Student: The target is a NifB/NifX family molybdenum-iron cluster-binding protein from Enterobacterales.

Target sequence: WRSSRIAPASRGESEEPDACLVAVASSGGEVIDCHFGHADRFQIYSLSAAGVVLVNERFAPKYCRGEDDCEPASEDRMAAMLALLADVEAVFCARIGYAPWQKLEQQGIQPCVEGAWQNIADVLGRWWRQRRQARPAGE

Starting minibinder: QAAAARRAGRITREQVLRFIRIVEGVEPDDDEEKERVRRLVRELKEKVNSDGFGDDQYQELFERLVRKPPPYFREIANYFMRRLARERRRRQ

Predicted starting complex, target first:
């Protein structure tokens, strides 16, 4: 994959028409190694025919067990995480609990765990090719 | 095989490995079930890495685990089948 530039989806012709956003739970930004519920951030990638491009990072509300009451109730945290990721098509993480898994599915966000401990670029590239095979209209 | 045309005979080694990874990555709510799943995943990985495990064995494994899943895997198998069906619809 040759990466050049990424922007949020727009109607301009300066962007790929098939571009989509995905989120990755990674501690170091190279390997998918974080449990969804314990991730403190998500790398946001734009995927398109032009490549896999890191767009930004979004920071999740922390579940701070070391500090008393540093986070609201767990249900409030889950709602904040879903809002944080409302515009992505998929979330890549190493592990996820069944309840968060169902909530992501209900919002049309695919929870992807099969790439656990694999290189982000490899996993996202494979996922994009599989997504594109469903609609090879342009190419 | 009666359903081979609909499936397109496309049960691949990678699809079976994907299922195993999904089973490994989605945590049940119950601690005893978590341990049961961990043991099964370990046994599956040993089996797929053994000598003589090939394409026919992947087909057989898929039939046993995904098409006729043990009760404790039923939700994960249903999820995996829905994902495969969605991936096929995107080809239209």
């Amino acid at each position: 994959w040759r990466s050049s530039r990424i922007a949020p989806a727009s109607r301009g012709e300066s962007e790929e028409p098939d571009a989509c956003l995905v989120a990755v739970a990674s501690s170091g930004g190279e390997v998918i190694d974080c449990h969804f519920g314990h991730a403190d951030r998500f790398q946001i990638y734009s995927l398109s025919a032009a490549g896999v491009v890191l767009v930004n990072e979004r920071f999740a509300p922390k579940y701070c067990r070391g500090e008393d009451d540093c986070e609201p109730a767990s249900e409030d945290r889950m709602a904040a995480m879903l809002a944080l990721l409302a515009d992505v098509e998929a979330v890549f993480c190493a592990r996820i609990g069944y309840a968060p898994w169902q909530k992501l599915e209900q919002q049309g966000i695919q929870p992807c765990v099969e790439g656990a401990w694999q290189n982000i670029a490899d996993v996202l590239g494979r996922w994009w090719r599989q997504r594109r095979q469903a609609r090879p209209a342009g190419e | 095989q009666a359903a081979a045309a609909r499936r397109a005979g496309r049960i691949t080694r990678e699809q079976v490995l994907r299922f195993i990874r999904i089973v490994e990555g989605v945590e049940p709510d119950d601690d005893e079930e978590k341990e049961r799943v961990r043991r099964l995943v370990r046994e599956l990985k040993e089996k797929v890495n053994s000598d003589g495990f090939g394409d026919d064995q992947y087909q057989e494994l898929f039939e046993r685990l995904v098409r006729k899943p043990p009760p404790y895997f039923r939700e994960i198998a249903n999820y995996f089948m829905r994902r495969l069906a969605r991936e096929r619809r995107r080809r239209q």

None of these binders has been made or tested; all structures and outcomes are predictions.

The first mutant has Y72F and R83H in binder helix 5. Y72 has no steady target contact, and R83 forms a salt bridge with target E114. Could the pair give a tighter hold?

Tutor: Yes, a tighter predicted hold, and this mutant becomes the parent for further mutations. F72 rests against target Y98, and H83 against target Q110. The new packing may outweigh the lost salt bridge, though neither mutation can take the credit alone here.

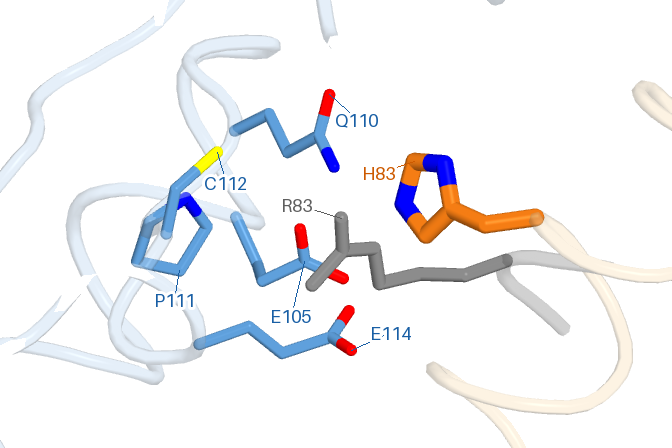
R83H near target Q110 and E114, with the old side chain gray, the new one orange and target residues blue. Each close-up shows one of several predicted models, with close polar atoms joined by dashes; a bond that most other predictions lack is treated as absent in the text.

Student: E87, in helix 5, lies against target Q130. Does the E87H mutant lose affinity?

Tutor: No, predicted affinity is preserved, and the parent stays. H87 makes no lasting contact, so the Q130 contact probably contributes little.

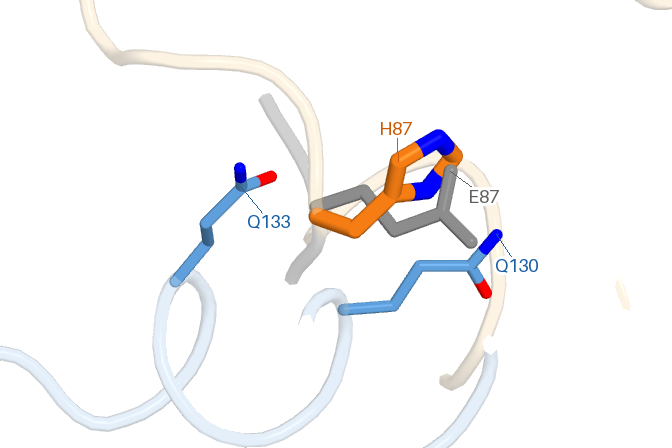
E87H with target Q130 and Q133.

Student: In helix 2, E24 has a backbone hydrogen bond to target R95, while loop residue V26 touches target Y98 and W101. If built, would E24D with V26Y beat the parent?

Tutor: Probably not; it is expected to fall far short. No reliable binding pose emerges. Tyrosine may be too bulky beside those rings, or aspartate may unsettle the helix.

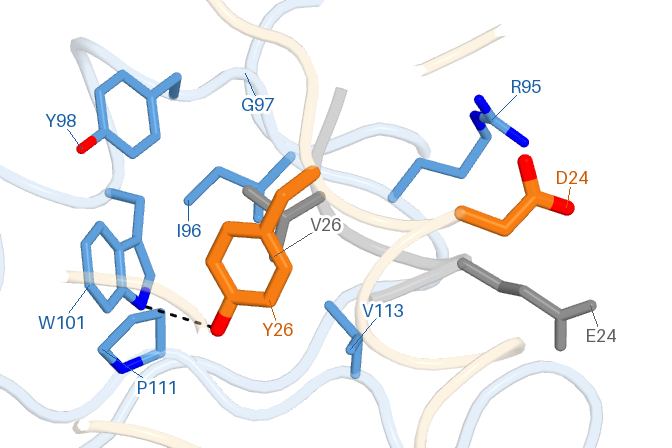
V26Y and E24D with target R95, Y98 and W101.

Student: R21 in helix 2 forms a salt bridge with target E114, and I76 in helix 5 meets target W101. Suppose R21Y and I76Q were present. Would the binder be poorer?

Tutor: Yes, far poorer in the prediction, with no trustworthy pose. Losing a charge pair could hurt, as could placing a polar amide against tryptophan.

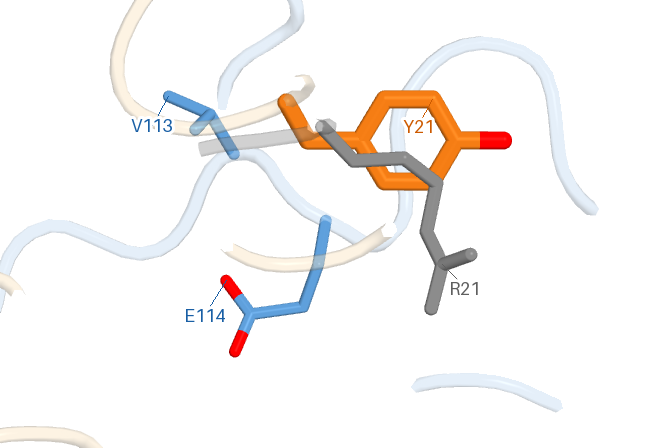
R21Y with target V113 and E114.

Student: R18 in helix 2 packs against target E114 and forms a salt bridge with it. R86 in helix 5 grazes target A134. Is binding better after R18A and R86M, or not?

Tutor: Not better; predicted binding is unchanged, so neither is kept. A18 hardly reaches E114, while M86 settles against target Q130 and A134, and binder E27 gains contact with target I96. Gains and losses may cancel.

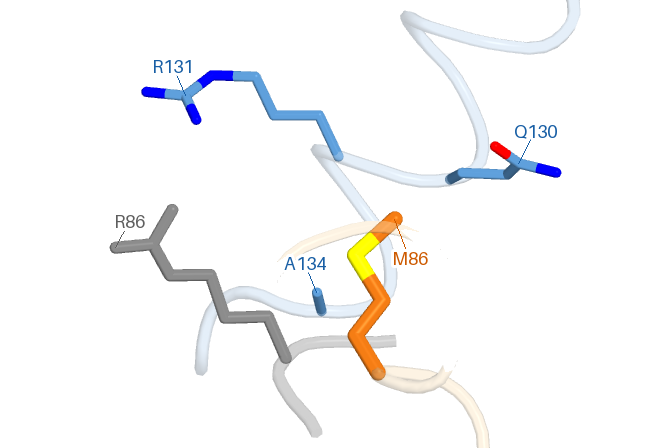
R86M with target Q130, R131 and A134.

Student: In helix 5, F72 touches target Y98 and R82 pairs with target E105. Could F72W with R82E tighten the hold?

Tutor: No, the modelled hold is much looser, and the pose is uncertain. Glutamate would plausibly repel E105, and tryptophan may not fit where phenylalanine does. Either could be responsible.

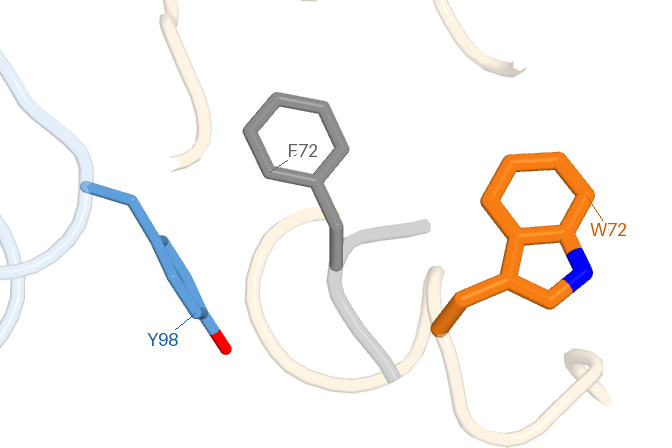
F72W laid onto the parent's pose, beside target Y98.

Student: I22, in helix 2, sits against target E114. Does the I22V mutant lose affinity?

Tutor: No, it gains predicted affinity and becomes the parent, keeping F72 and H83. V22 contacts both V113 and E114 on the target. Valine is one carbon smaller but still branched and hydrophobic, which may let the helix sit more snugly.

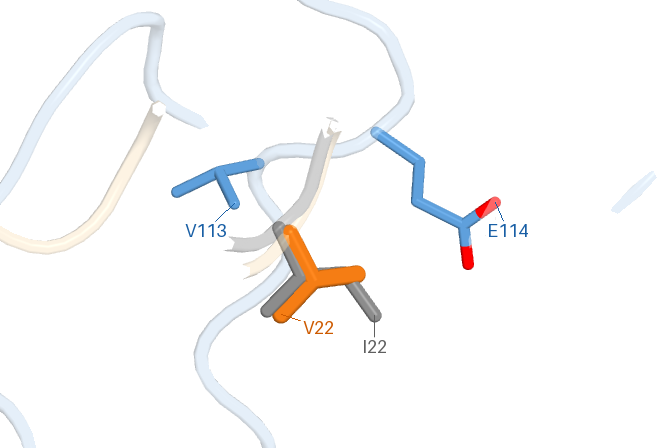
I22V with target V113 and E114.

Student: N78, in helix 5, has no stable target contact. Assuming N78K were built, would it outbind the parent?

Tutor: Probably not; they come out even in the prediction, and the parent stays. K78 finds no steady partner either. Binder E75 loses its hydrogen bonds to target Y98 and Q102, which suggests that those bonds are dispensable.

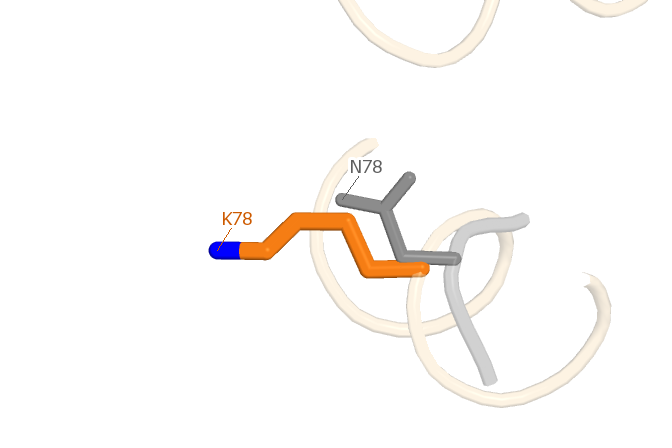
N78K, with no target residue close enough to draw.

Student: Two loop residues change in V26I with R90A. V26 touches target Y98 and W101, and R90 touches target Q133. Would this be a poorer binder?

Tutor: No, it is predicted to be about as good, and neither mutation is carried forward. I26 keeps both aromatic neighbours, and A90 lies against target Q133 and A134. A long, charged side chain seems unnecessary at position 90.

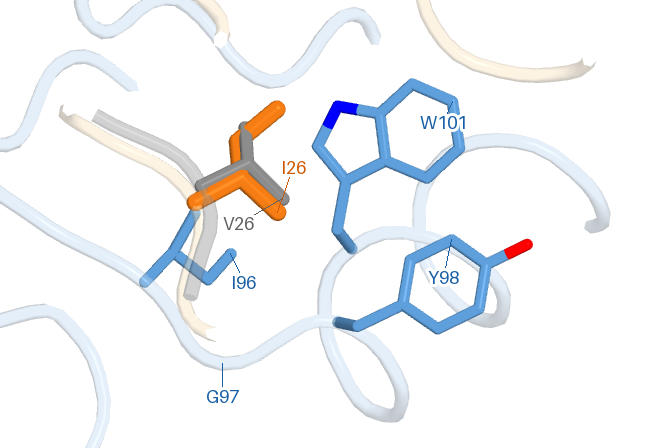
V26I with target I96, Y98 and W101.

Student: In helix 5, F72 rests on target Y98, while R86 only brushes target Q130, Q133 and A134. Is binding better after F72Y and R86Y?

Tutor: No, it is computed to be far worse. Y72 scarcely meets Y98, and Y86 has no steady contact. Y98 also loses its packing with binder D29 and its hydrogen bond with binder E75. The restored hydroxyl may disturb that patch, although R86Y could share the blame.

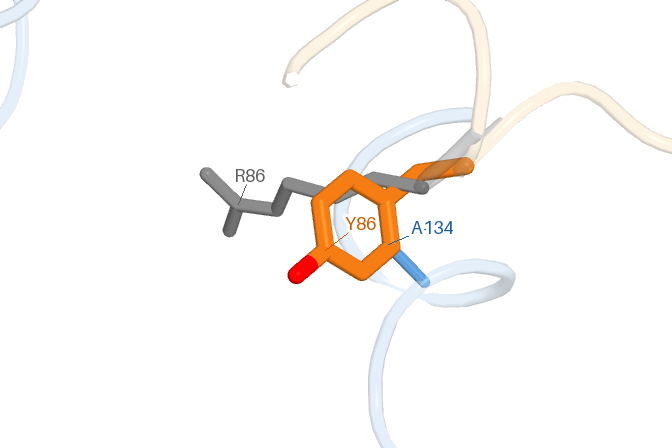
R86Y with target A134.

Student: Binder E24 has its backbone bond to target R95. Loop residue E27 packs and forms a salt bridge with R95, hydrogen-bonds to target H35, and pairs backbones with target I96 and Y98. Could E24Q with E27H give a tighter hold?

Tutor: No, a looser one is predicted. H27 keeps those hydrogen bonds and adds contacts with target H35, I96 and G97, and binder V26 now touches I96. But the salt bridge is gone, and Q24 barely reaches R95. Removing two negative charges near an arginine may cost more than the extra packing returns.

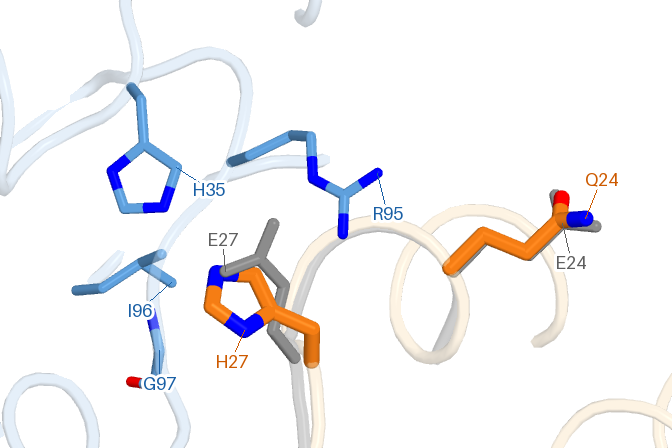
E27H and E24Q with target H35, R95, I96 and G97.

Student: Near the binder's C-terminus, R90 touches target Q133, and R91 has no regular partner. Does the mutant with R90N and R91L lose affinity?

Tutor: Yes, predicted affinity drops. N90 still touches Q133 and adds a hydrogen bond to its backbone, while L91 stays unengaged. Binder Y79 loses its packing against target P111, but the contacts offer no clear explanation.

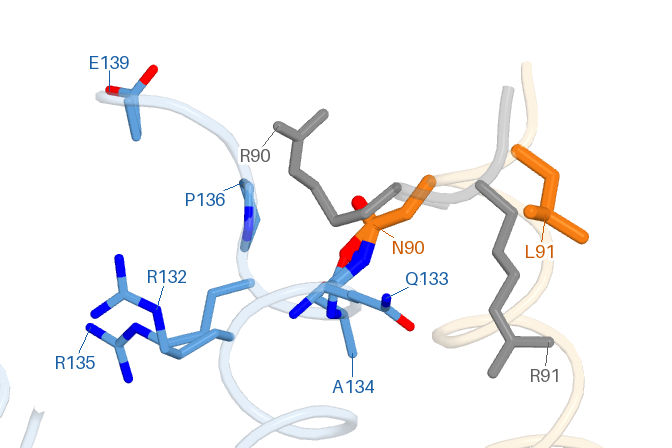
R90N and R91L with target Q133, A134 and R135.

Student: E24Y alone replaces the helix 2 glutamate that has the backbone bond to target R95. If built, would it beat the parent?

Tutor: Probably not; it is expected to fall short. The backbone bond survives, so the contacts don't explain it. A negative charge near R95 may help, though the E24D mutant keeps that charge and fares badly, perhaps because it also carries V26Y.

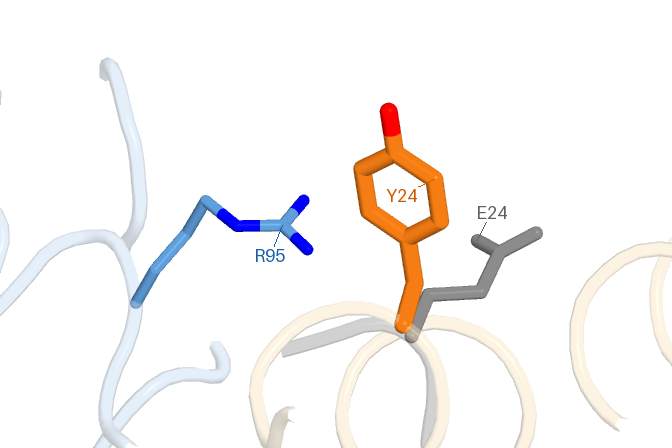
E24Y with target R95.

Student: Binder R18 has its packing and salt bridge with target E114, and binder E87 touches target Q130. Suppose R18N and E87Q were present. Would the binder be poorer?

Tutor: Yes, poorer as modelled. N18 only skims E114, as Q87 does target Q130 and Q133. Binder R21 and Y79 gain contacts with E114, while binder E75 loses its bonds to target Y98 and Q102. Similar losses are tolerated separately in earlier mutants, so their combination may be what hurts.

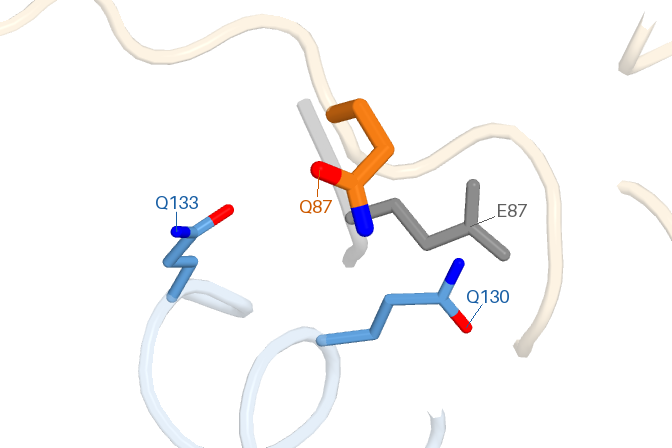
E87Q with target Q130 and Q133.

Student: V26 sits in the binder's loop against target Y98 and W101. Is binding better after V26I alone, or not?

Tutor: Not better; it is predicted to be unchanged, and valine stays. I26 touches the same two rings, so an extra carbon seems to fit without helping. Binder Y79 loses its packing against target P111 here too, apparently at little cost.

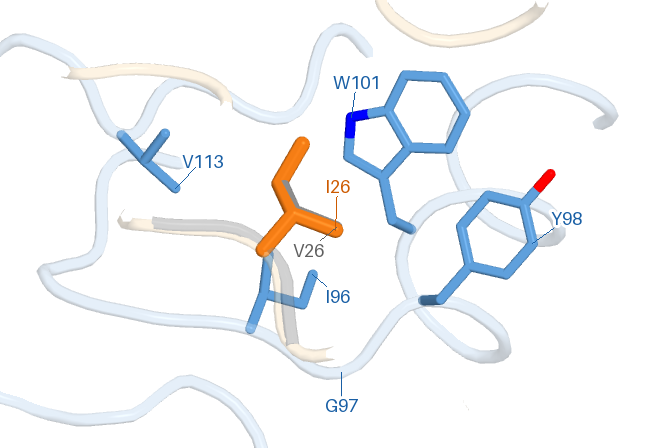
V26I with target Y98, W101 and V113.

Student: Y79, in helix 5, lies against target W101, E105, Q110 and P111, and hydrogen-bonds to Q110 and the P111 backbone. Could Y79F tighten the hold?

Tutor: No, the predicted hold is far looser. F79 keeps all four packing partners but loses both hydrogen bonds. Only the hydroxyl is removed, so those bonds very likely anchor this part of the interface.

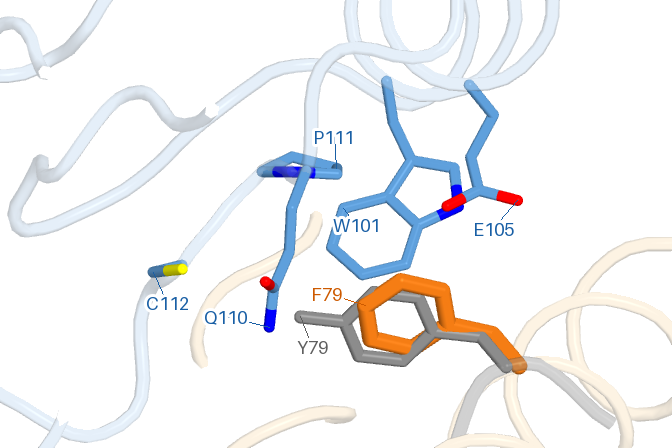
Y79F with target W101, E105, Q110 and P111.

Student: H83, in helix 5, rests against target Q110. Does H83R, which restores the starting residue, lose affinity?

Tutor: Yes, a great deal of predicted affinity. R83 hydrogen-bonds to Q110, and binder R90 gains contacts with target Q133 and A134. However, binder Y79 loses both its packing and its backbone bond with target P111, and binder R18 stops packing against target E114. This isolates position 83 as important, perhaps because the compact histidine leaves Y79 well seated.

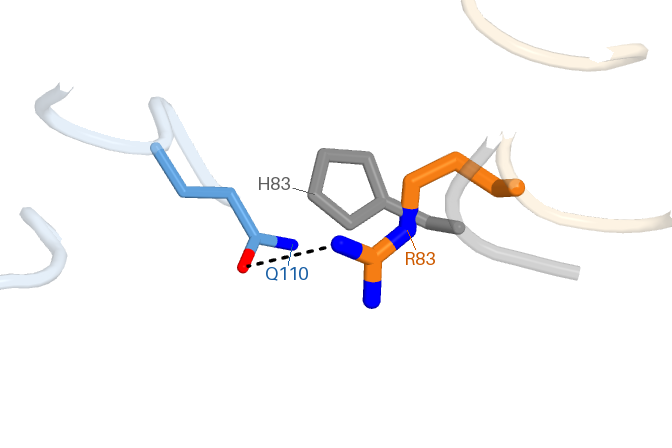
H83R with target Q110.

Student: Which design comes out best overall?

Tutor: The one with I22V, Y72F and R83H. It is predicted to bind far better than the starting design, and its interface is modelled with confidence.

Final sequence: QAAAARRAGRITREQVLRFIRVVEGVEPDDDEEKERVRRLVRELKEKVNSDGFGDDQYQELFERLVRKPPPFFREIANYFMRHLARERRRRQ

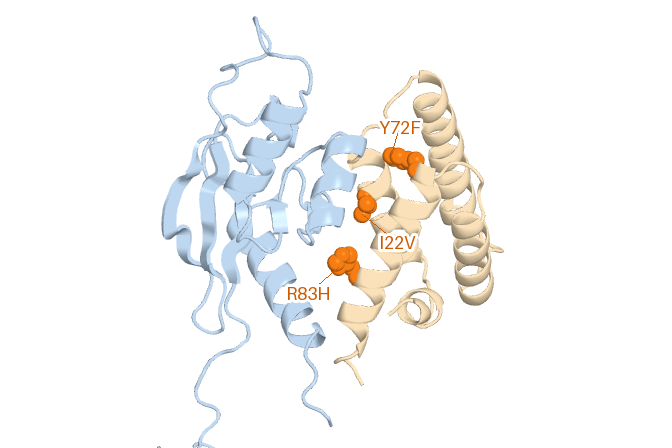
The final complex, with the target pale blue, the binder pale orange and the side chains that differ from the start as orange spheres.

Student: What does this target want from a binder?

Tutor: The predictions most clearly favor tyrosine at binder position 79, bonded to target Q110 and the P111 backbone, with histidine rather than arginine at 83. At 22, they favor valine over isoleucine against target V113 and E114. Each preference is supported by a single mutation, as is glutamate over tyrosine at 24.

Target Y98 and W101 appear to suit hydrophobic partners: phenylalanine at 72, isoleucine at 76, and valine or isoleucine at 26. Around them, the predictions favor complementary charges, with binder E27 facing target R95 and binder R82 facing target E105. Most of that evidence comes from paired mutations, so it is less certain. The best design also keeps the backbone pairing of binder G25 with target I96, and of binder E27 with target I96 and Y98.

The predictions argue against removing the Y79 hydroxyl and, more tentatively, against larger aromatics at 26 or 72, a polar residue at 76, or reversed charge at 82. Positions 78, 87 and 90 each tolerate some change, but extra contacts near the binder's tail bring no predicted gain.